The target is a CENP-V/GFA domain-containing protein from Alphaproteobacteria, possibly a single domain of a longer chain. The binder is a 121-residue nanobody, numbered sequentially along its chain rather than by an antibody scheme.

Target sequence: MEKKMIDKTAGCFCGEHKFNVLLDEKPRVFNCHCIDCRKKIGGIISIIQLRENAVDIDKSKLGTYEHSGGSGNKIKKFFCKKCAAPILTYVSKWDKFYLYAGILDDVSILKSAYNIFYEDSHFPFMEISERELKT

Starting nanobody: QVQLVESGGGLVQAGGSLRLSCAASGFTSSITSTRWYRQAPGKEREWVAAIFYAESSIYYADSVKGRFTISRDNAKNTVYLQMNSLKPEDTAVYYCNVAVQVGPGRLGDYWGQGTQVTVSA

Co-folded model of the target and the binder:
């Protein structure tokens, strides 16, 4: 099955980092409702799976924060050192980088999302119906 | 003055090879990436391959993976697309596109004029 890749741009709030990413034509988006994400970002996080981890940024120029999961999994957060905008999350279990959806310039391609860890600690004001959770 | 010049297109039989070049000149700002697109008659332009300079990463569309190879000669400021095992469905005008850091928080992009590739059965 042939999956088309598309080339899109993203950038942090202050403009210090502006760069290209590769996405699938119908990219996978995840809304994470877990407690850790709420405390780290100040809300739910929406992240986009990158095609082949393709992001055109020199990661050595980003701020980082690491934390270990309970089973040796490492999560590495990347953010702009100037404006604190979150940029990427790396998950060692999957060897995957995810882009924060909020910094993608053209969000019109983000048609739907998976909601993960919803039952753990979702905000009550963001209640999602059972039908939407199954999509 | 800024210029992108594609070359290397032509007519070739199925199974053959061509090497396209994208030569950049006159850029005062750093090029951050080069990508190849193609557009067949009556179809939308589609992405083919890219080289991202920040970490020297290379990517291909599924339709060309294993047949096409992108490479970069920094000394000549030129990016190549080696196209092997060509098929009639590869027939298109091929364009190079470069992303350029034109200022803080600003990416510009520039297009070449295109080079025709025709693959006969």
């Amino acid at each position: 099955m042939e999956k088309k890749m598309i080339d899109k741009t993203a950038g942090c709030f202050c403009g210090e980092h502006k760069f290209n990413v590769l996405l699938d034509e119908k990219p996978r988006v995840f809304n994470c409702h877990c407690i850790d994400c709420r405390k780290k970002i100040g809300g739910i996080i929406s992240i986009i799976q990158l095609r082949e981890n393709a992001v055109d940024i020199d990661k050595s120029k980003l701020g980082t924060y690491e934390h270990s999961g309970g089973s040796g999994n490492k999560i590495k957060k990347f953010f702009c050192k100037k404006c604190a905008a979150p940029i990427l999350t790396y998950v060692s279990k999957w060897d995957k980088f995810y882009l924060y959806a909020g910094i993608l310039d053209d969000v019109s391609i983000l048609k739907s999302a998976y909601n993960i860890f919803y039952e753990d600690s979702h905000f009550p004001f963001m209640e999602i119906s059972e039908r939407e959770l199954k999509t | 003055q800024v210029q992108l010049v594609e070359s290397g297109g032509g007519l070739v039989q199925a199974g053959g090879s061509l090497r396209l070049s994208c030569a950049a000149s006159g850029f005062t700002s750093s090029i951050t990436s080069t990508r190849w697109y193609r557009q067949a008659p009556g179809k939308e332009r589609e992405w083919v391959a890219a080289i991202f300079y920040a970490e020297s990463s290379i990517y291909y569309a599924d339709s060309v993976k294993g047949r096409f190879t992108i490479s970069r000669d920094n000394a000549k400021n030129t990016v190549y697309l080696q196209m092997n095992s060509l098929k009639p469905e590869d027939t298109a005008v091929y364009y190079c596109n470069v992303a350029v850091q034109v200022g803080p928080g600003r990416l510009g992009d520039y297009w070449g004029q295109g080079t025709q590739v025709t693959v006969s059965a």

The site spans the target's strand residues M5, D7 and K18 to L22, the loop around G15, and the stretch from R51 to K59. At the start, the binder's W47, F52 and Y59 gathered around target L22, its R35 paired with target D7, and its CDR3 loop lay against target G15, K18 and F19.

All structures and binding outcomes here were computed, and none was measured. Each round made substitutions in the reference, meaning the best design up to that point.

## Round 1: G105S

G105S, in CDR3, weakened predicted binding. The glycine had formed a backbone-to-backbone hydrogen bond with target G15, whereas serine only brushed C14, G15 and K18. Such a close approach may need glycine's flexibility and lack of a side chain. The glycine stayed.

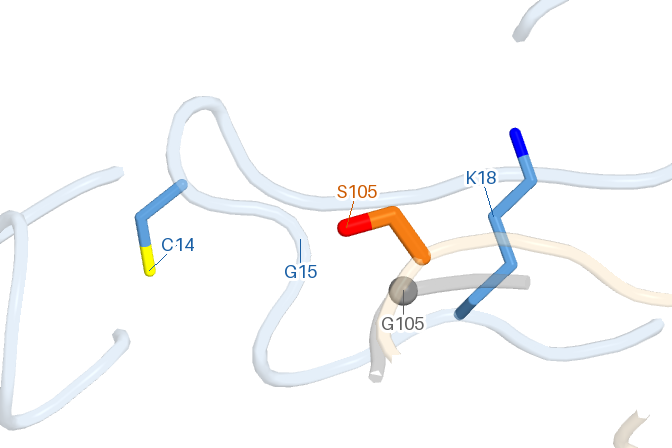
G105S near target C14, G15 and K18, with the old side chain gray, the new one orange and target residues blue. Throughout, dashed lines are the polar contacts of just the one model drawn; some don't hold up in repeat predictions, and the text doesn't count them.

## Round 2: Y59R

Y59R, in CDR2, brought a large predicted loss. Tyrosine had packed against target L22, E52 and A54, and with arginine no reliable complex emerged. Although arginine could in principle pair with E52, it probably replaces a flat ring poorly on this partly nonpolar patch.

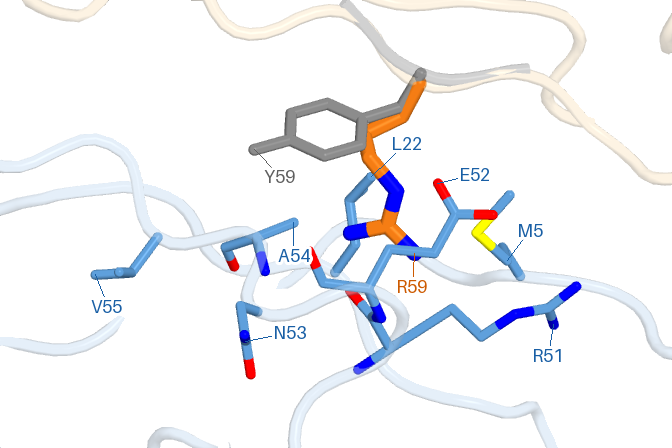
Y59R laid onto the earlier pose, beside target L22, E52 and A54.

## Round 3: L107Y

With L107Y, in CDR3, the design ranked far worse. Leucine had rested on target K18 and F19, while the tyrosine variant could not be placed with confidence. A longer, rigid side chain may not fit there.

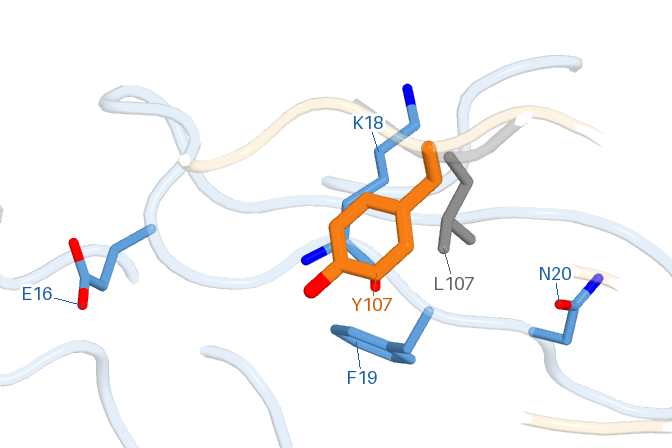
L107Y laid onto the earlier pose, near target K18 and F19.

## Round 4: S30R

S30R, in CDR1, was predicted to boost binding. Neither residue touched the target consistently, though binder A54 gained packing against target D56. Arginine might complement the acidic site from a distance, but the contacts do not establish a cause. This design became the reference.

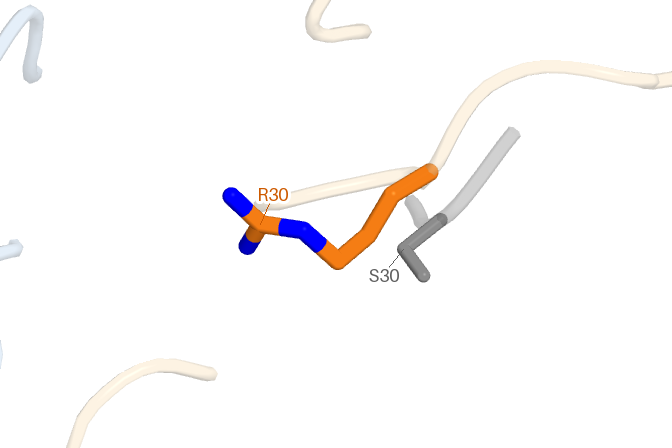
S30R, with no target residue close enough to be drawn.

## Round 5: P104R

P104R, in CDR3, gave a predicted gain. Proline had only grazed target G15. Arginine packed on G15 and E16, hydrogen-bonded to the backbone of C14 and formed a salt bridge with E16. These additions apparently outweighed the like charge of nearby target K82, and R104 joined R30 in the reference.

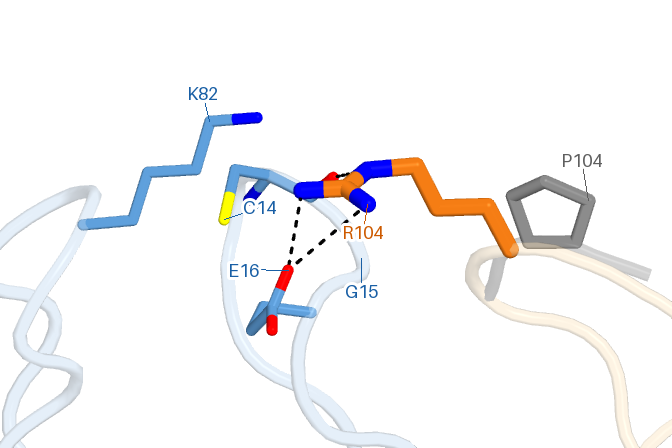
P104R with target C14, G15, E16 and K82.

## Round 6: F52Y + A54L + R104S + L107M

F52Y + A54L + R104S + L107M ranked far worse. In the reference, binder F52 covered target N20, L22 and A54 to D56, while binder A54 lay along D56 to D58. The substitutions enlarged both CDR2 residues, removed the arginine that paired with target E16, and changed the leucine on K18 and F19. No dependable pose resulted, and this round alone cannot apportion the blame.

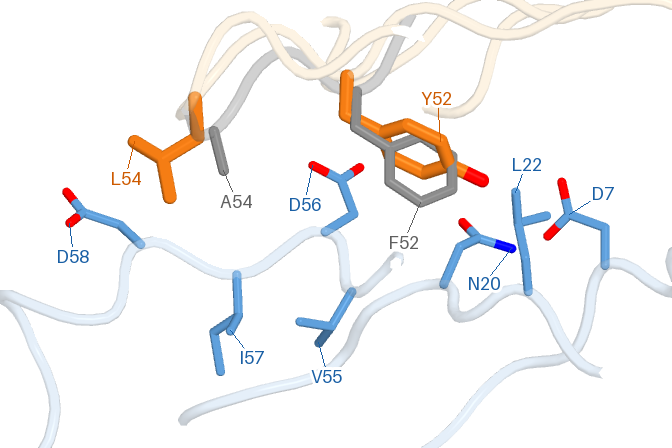
F52Y and A54L laid onto the earlier pose, near target N20, L22 and V55 to D58.

## Round 7: F52K + Y59H + R104G + L107Q

Predicted binding was much weaker with F52K + Y59H + R104G + L107Q. The binder's rings around target L22 and its leucine on F19 gave way to more polar residues, and the arginine facing E16 disappeared. The complex could not be modelled confidently. Lost nonpolar packing is a plausible cause, though no substitution was isolated.

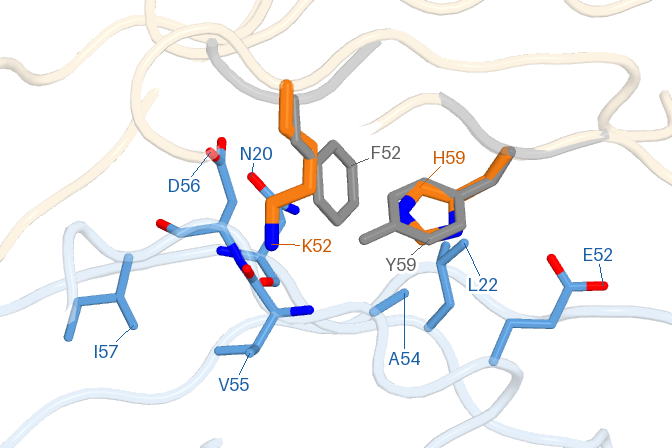
F52K and Y59H laid onto the earlier pose, near target L22, E52, A54 and D56.

## Round 8: R104F

R104F was predicted to diminish binding sharply. Phenylalanine still packed on target G15 and E16, but offered neither the salt bridge to E16 nor the hydrogen bond to C14. Binder A54 also lost its packing on target D56. Bulk alone seems insufficient at 104.

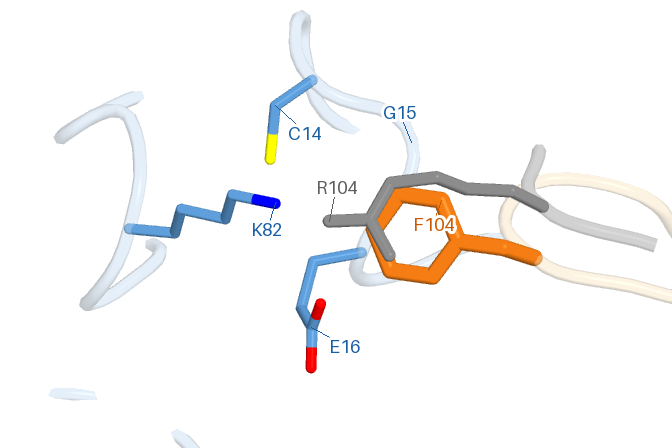
R104F beside target C14, G15, E16 and K82.

## Round 9: R104T

R104T also produced a large predicted loss. Threonine is polar but short and uncharged, and it kept just a glancing touch on target G15. Farther away, binder F52 lost contact with target N20, and binder A54 with D56, suggesting that the effect spread beyond CDR3.

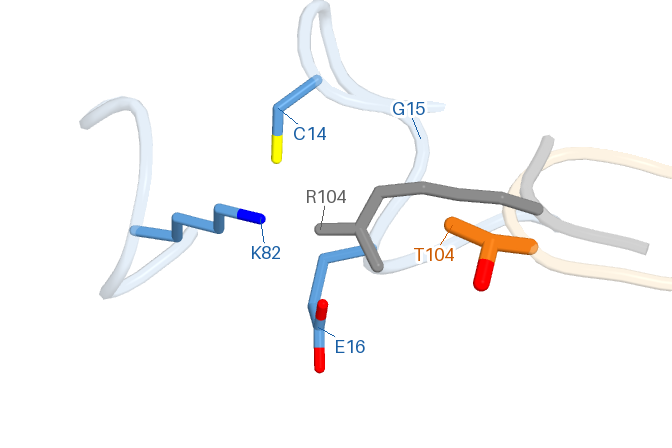
R104T near target C14, G15, E16 and K82.

## Round 10: R35S + Y53H + Y59F + L107Y

The combination R35S + Y53H + Y59F + L107Y ranked far worse. Binder R35 had bonded to target D7 and N20, Y53 had skimmed D56, and Y59 had packed around L22. The variant had no convincing pose. Since L107Y had been damaging by itself, this says little about the other substitutions.

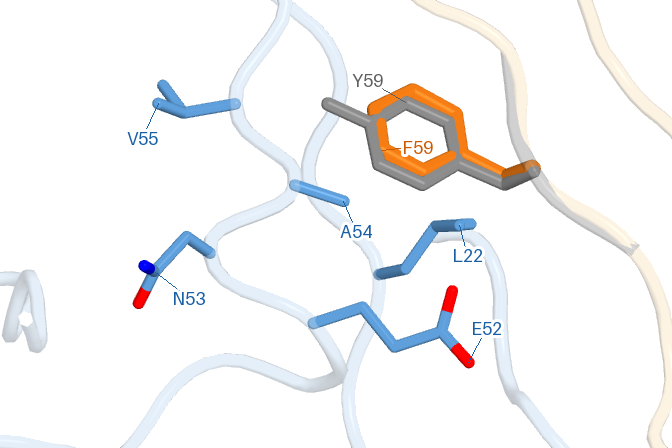
Y59F laid onto the earlier pose, with target L22 and E52 to V55.

## Round 11: R104S

R104S on its own left predicted binding far weaker. Like threonine, serine hardly reached target G15, and the same CDR2 contacts with N20 and D56 vanished. Taken together, the variants suggest that arginine's advantage lay in combining reach, positive charge and hydrogen bonding.

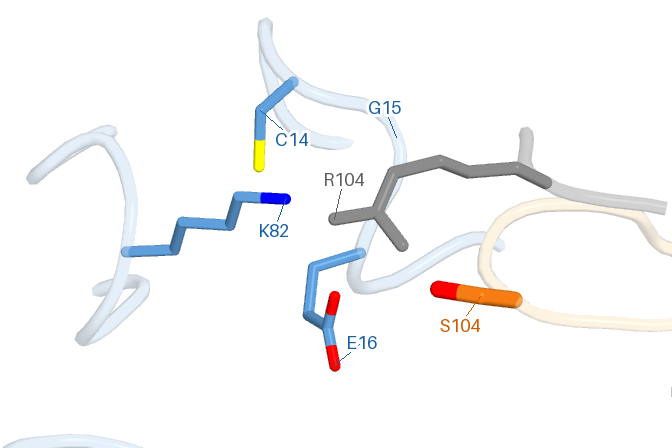
R104S alongside target C14, G15, E16 and K82.

## Round 12: G105N

G105N caused a steep predicted loss. Asparagine packed on target G15 in place of glycine's backbone hydrogen bond. Neighboring R104 lost its packing on G15 and its salt bridge to E16, and binder D62 left target E2. As with serine, adding a side chain seems to have disturbed the loop's fit.

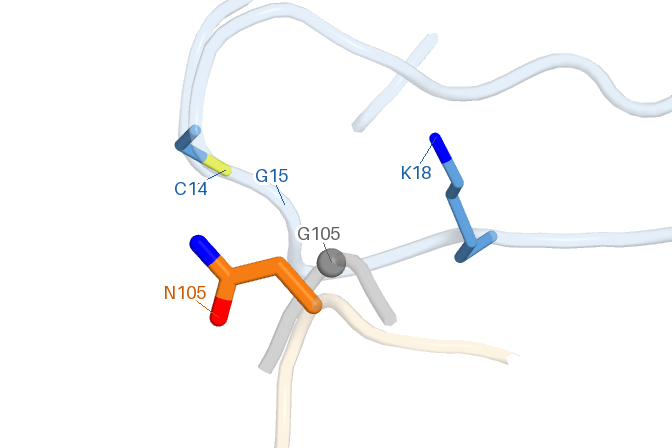
G105N near target C14, G15 and K18.

## Round 13: S33I

S33I, in CDR1, ranked far below the reference. Serine had lightly touched target N20 and D56, and isoleucine yielded no trustworthy pose. A branched, greasy side chain may crowd these polar residues while offering them no hydrogen bonds.

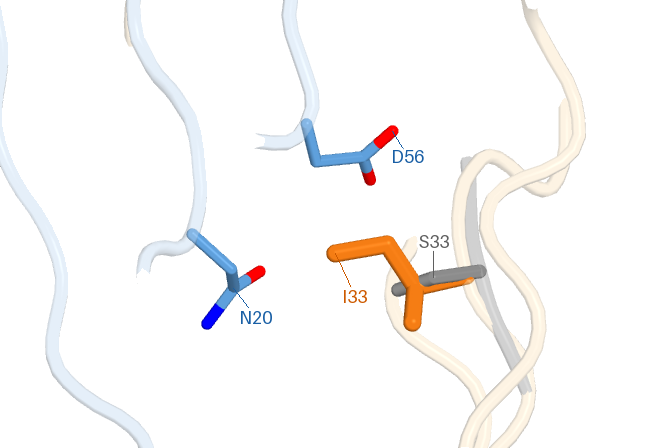
S33I laid onto the earlier pose, next to target N20 and D56.

## Round 14: F52Y

F52Y alone was predicted to diminish binding greatly. Phenylalanine had sat among target N20, L22, A54, V55 and D56, and adding just a hydroxyl left the binding mode uncertain. The ring's tip may have no room, or no partner, for a polar group.

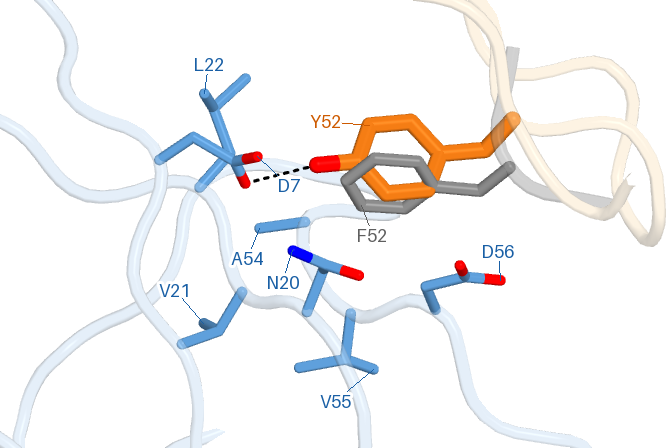
F52Y among target N20, L22, A54, V55 and D56.

## Round 15: S33N + R35K + S57N + V102L

With S33N + R35K + S57N + V102L, predicted binding was stronger. Where serine had made only faint contact, N33 hydrogen-bonded to target N20 and D56 and packed on D56. K35 preserved the packing and salt bridge with target D7 but dropped arginine's bond to N20. Binder positions 57 and 102 had no steady contact before or after.

Elsewhere, binder T32 gained a hydrogen bond to target D56, and Q101 one to the backbone of K18, while binder F52 released N20 and binder A54 released D56. The reorganized polar network may explain the gain, but no single substitution can be credited. All four entered the reference.

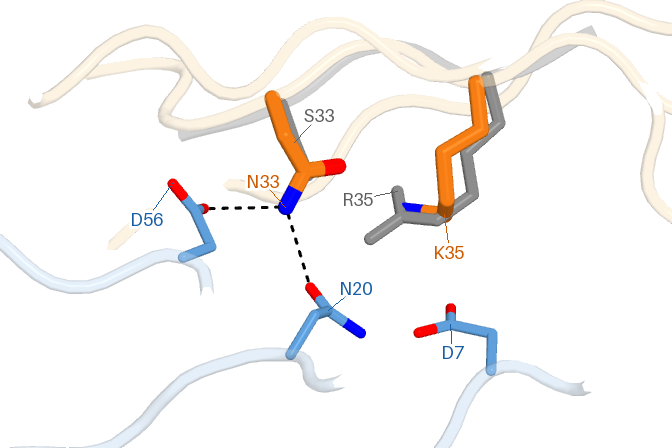
R35K and S33N with target D7, N20 and D56.

## Round 16: K35R

Restoring arginine through K35R ranked far worse. Lysine had paired with target D7, whereas the revertant found no reliable pose. Arginine had been tolerated beside S33, so its larger head may now compete with N33 for the space near target N20. Lysine was retained.

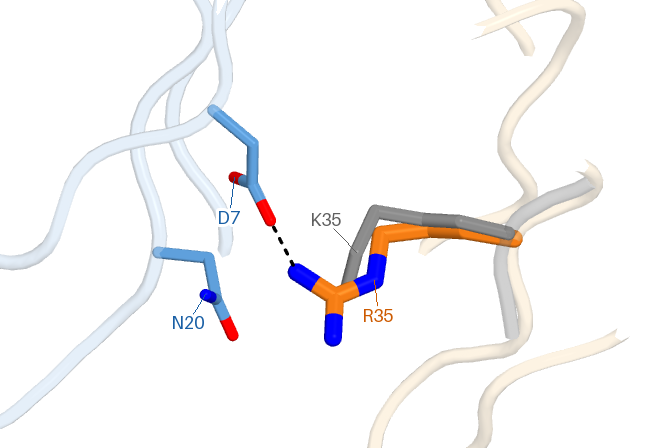
K35R near target D7 and N20.

## Round 17: T28I

T28I, in CDR1, led to a large predicted loss. The pose shifted, yet neither threonine nor isoleucine made steady contact with the target, so the contacts leave this result unexplained. The reference was unchanged.

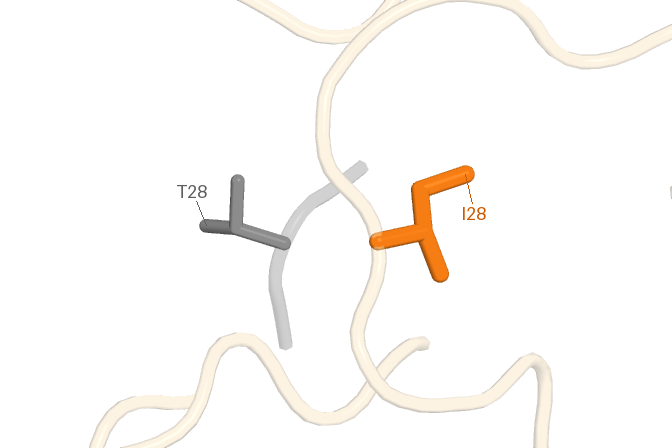
T28I with the old binder laid onto the new pose and no target residue close enough to be drawn.

## The final design and what the target wants

The best design came from round 15 and carried S30R + S33N + R35K + S57N + V102L + P104R. It ranked far better than the start, with a confidently predicted interface.

Final nanobody: QVQLVESGGGLVQAGGSLRLSCAASGFTSRITNTKWYRQAPGKEREWVAAIFYAESNIYYADSVKGRFTISRDNAKNTVYLQMNSLKPEDTAVYYCNVAVQLGRGRLGDYWGQGTQVTVSA

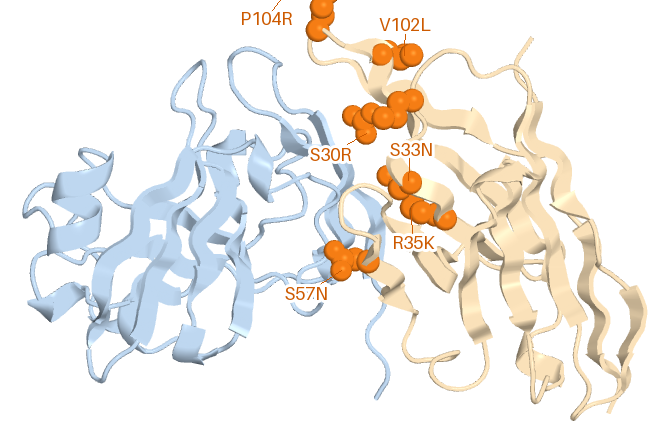
The whole final complex, with the target pale blue, the binder pale orange and side chains that differ from the start as orange spheres.

The predictions favor a core of binder W47, F52 and Y59 around target L22, with phenylalanine rather than tyrosine at 52 and tyrosine rather than arginine at 59. Beside it, target N20 and D56 suit compact hydrogen-bonding partners, supplied by binder N33 and, for D56, T32. Target D7 suits a positive charge at 35, with lysine preferred in the design carrying N33. At the rim, binder E55, D62 and K65 paired with target K59, R51 and E52 respectively, though these positions were never varied.

In CDR3, the predictions favor glycine at 105 for its backbone bond to target G15, and leucine at 107 against F19. Arginine was the best residue tried at 104, although its salt bridge to target E16 was not among the final model's steady contacts. They argue against side chains at 105, tyrosine at 107, neutral replacements for R104, and isoleucine at 33. Positions away from the target also deserve care, since the predictions favored arginine at 30 and disfavored isoleucine at 28.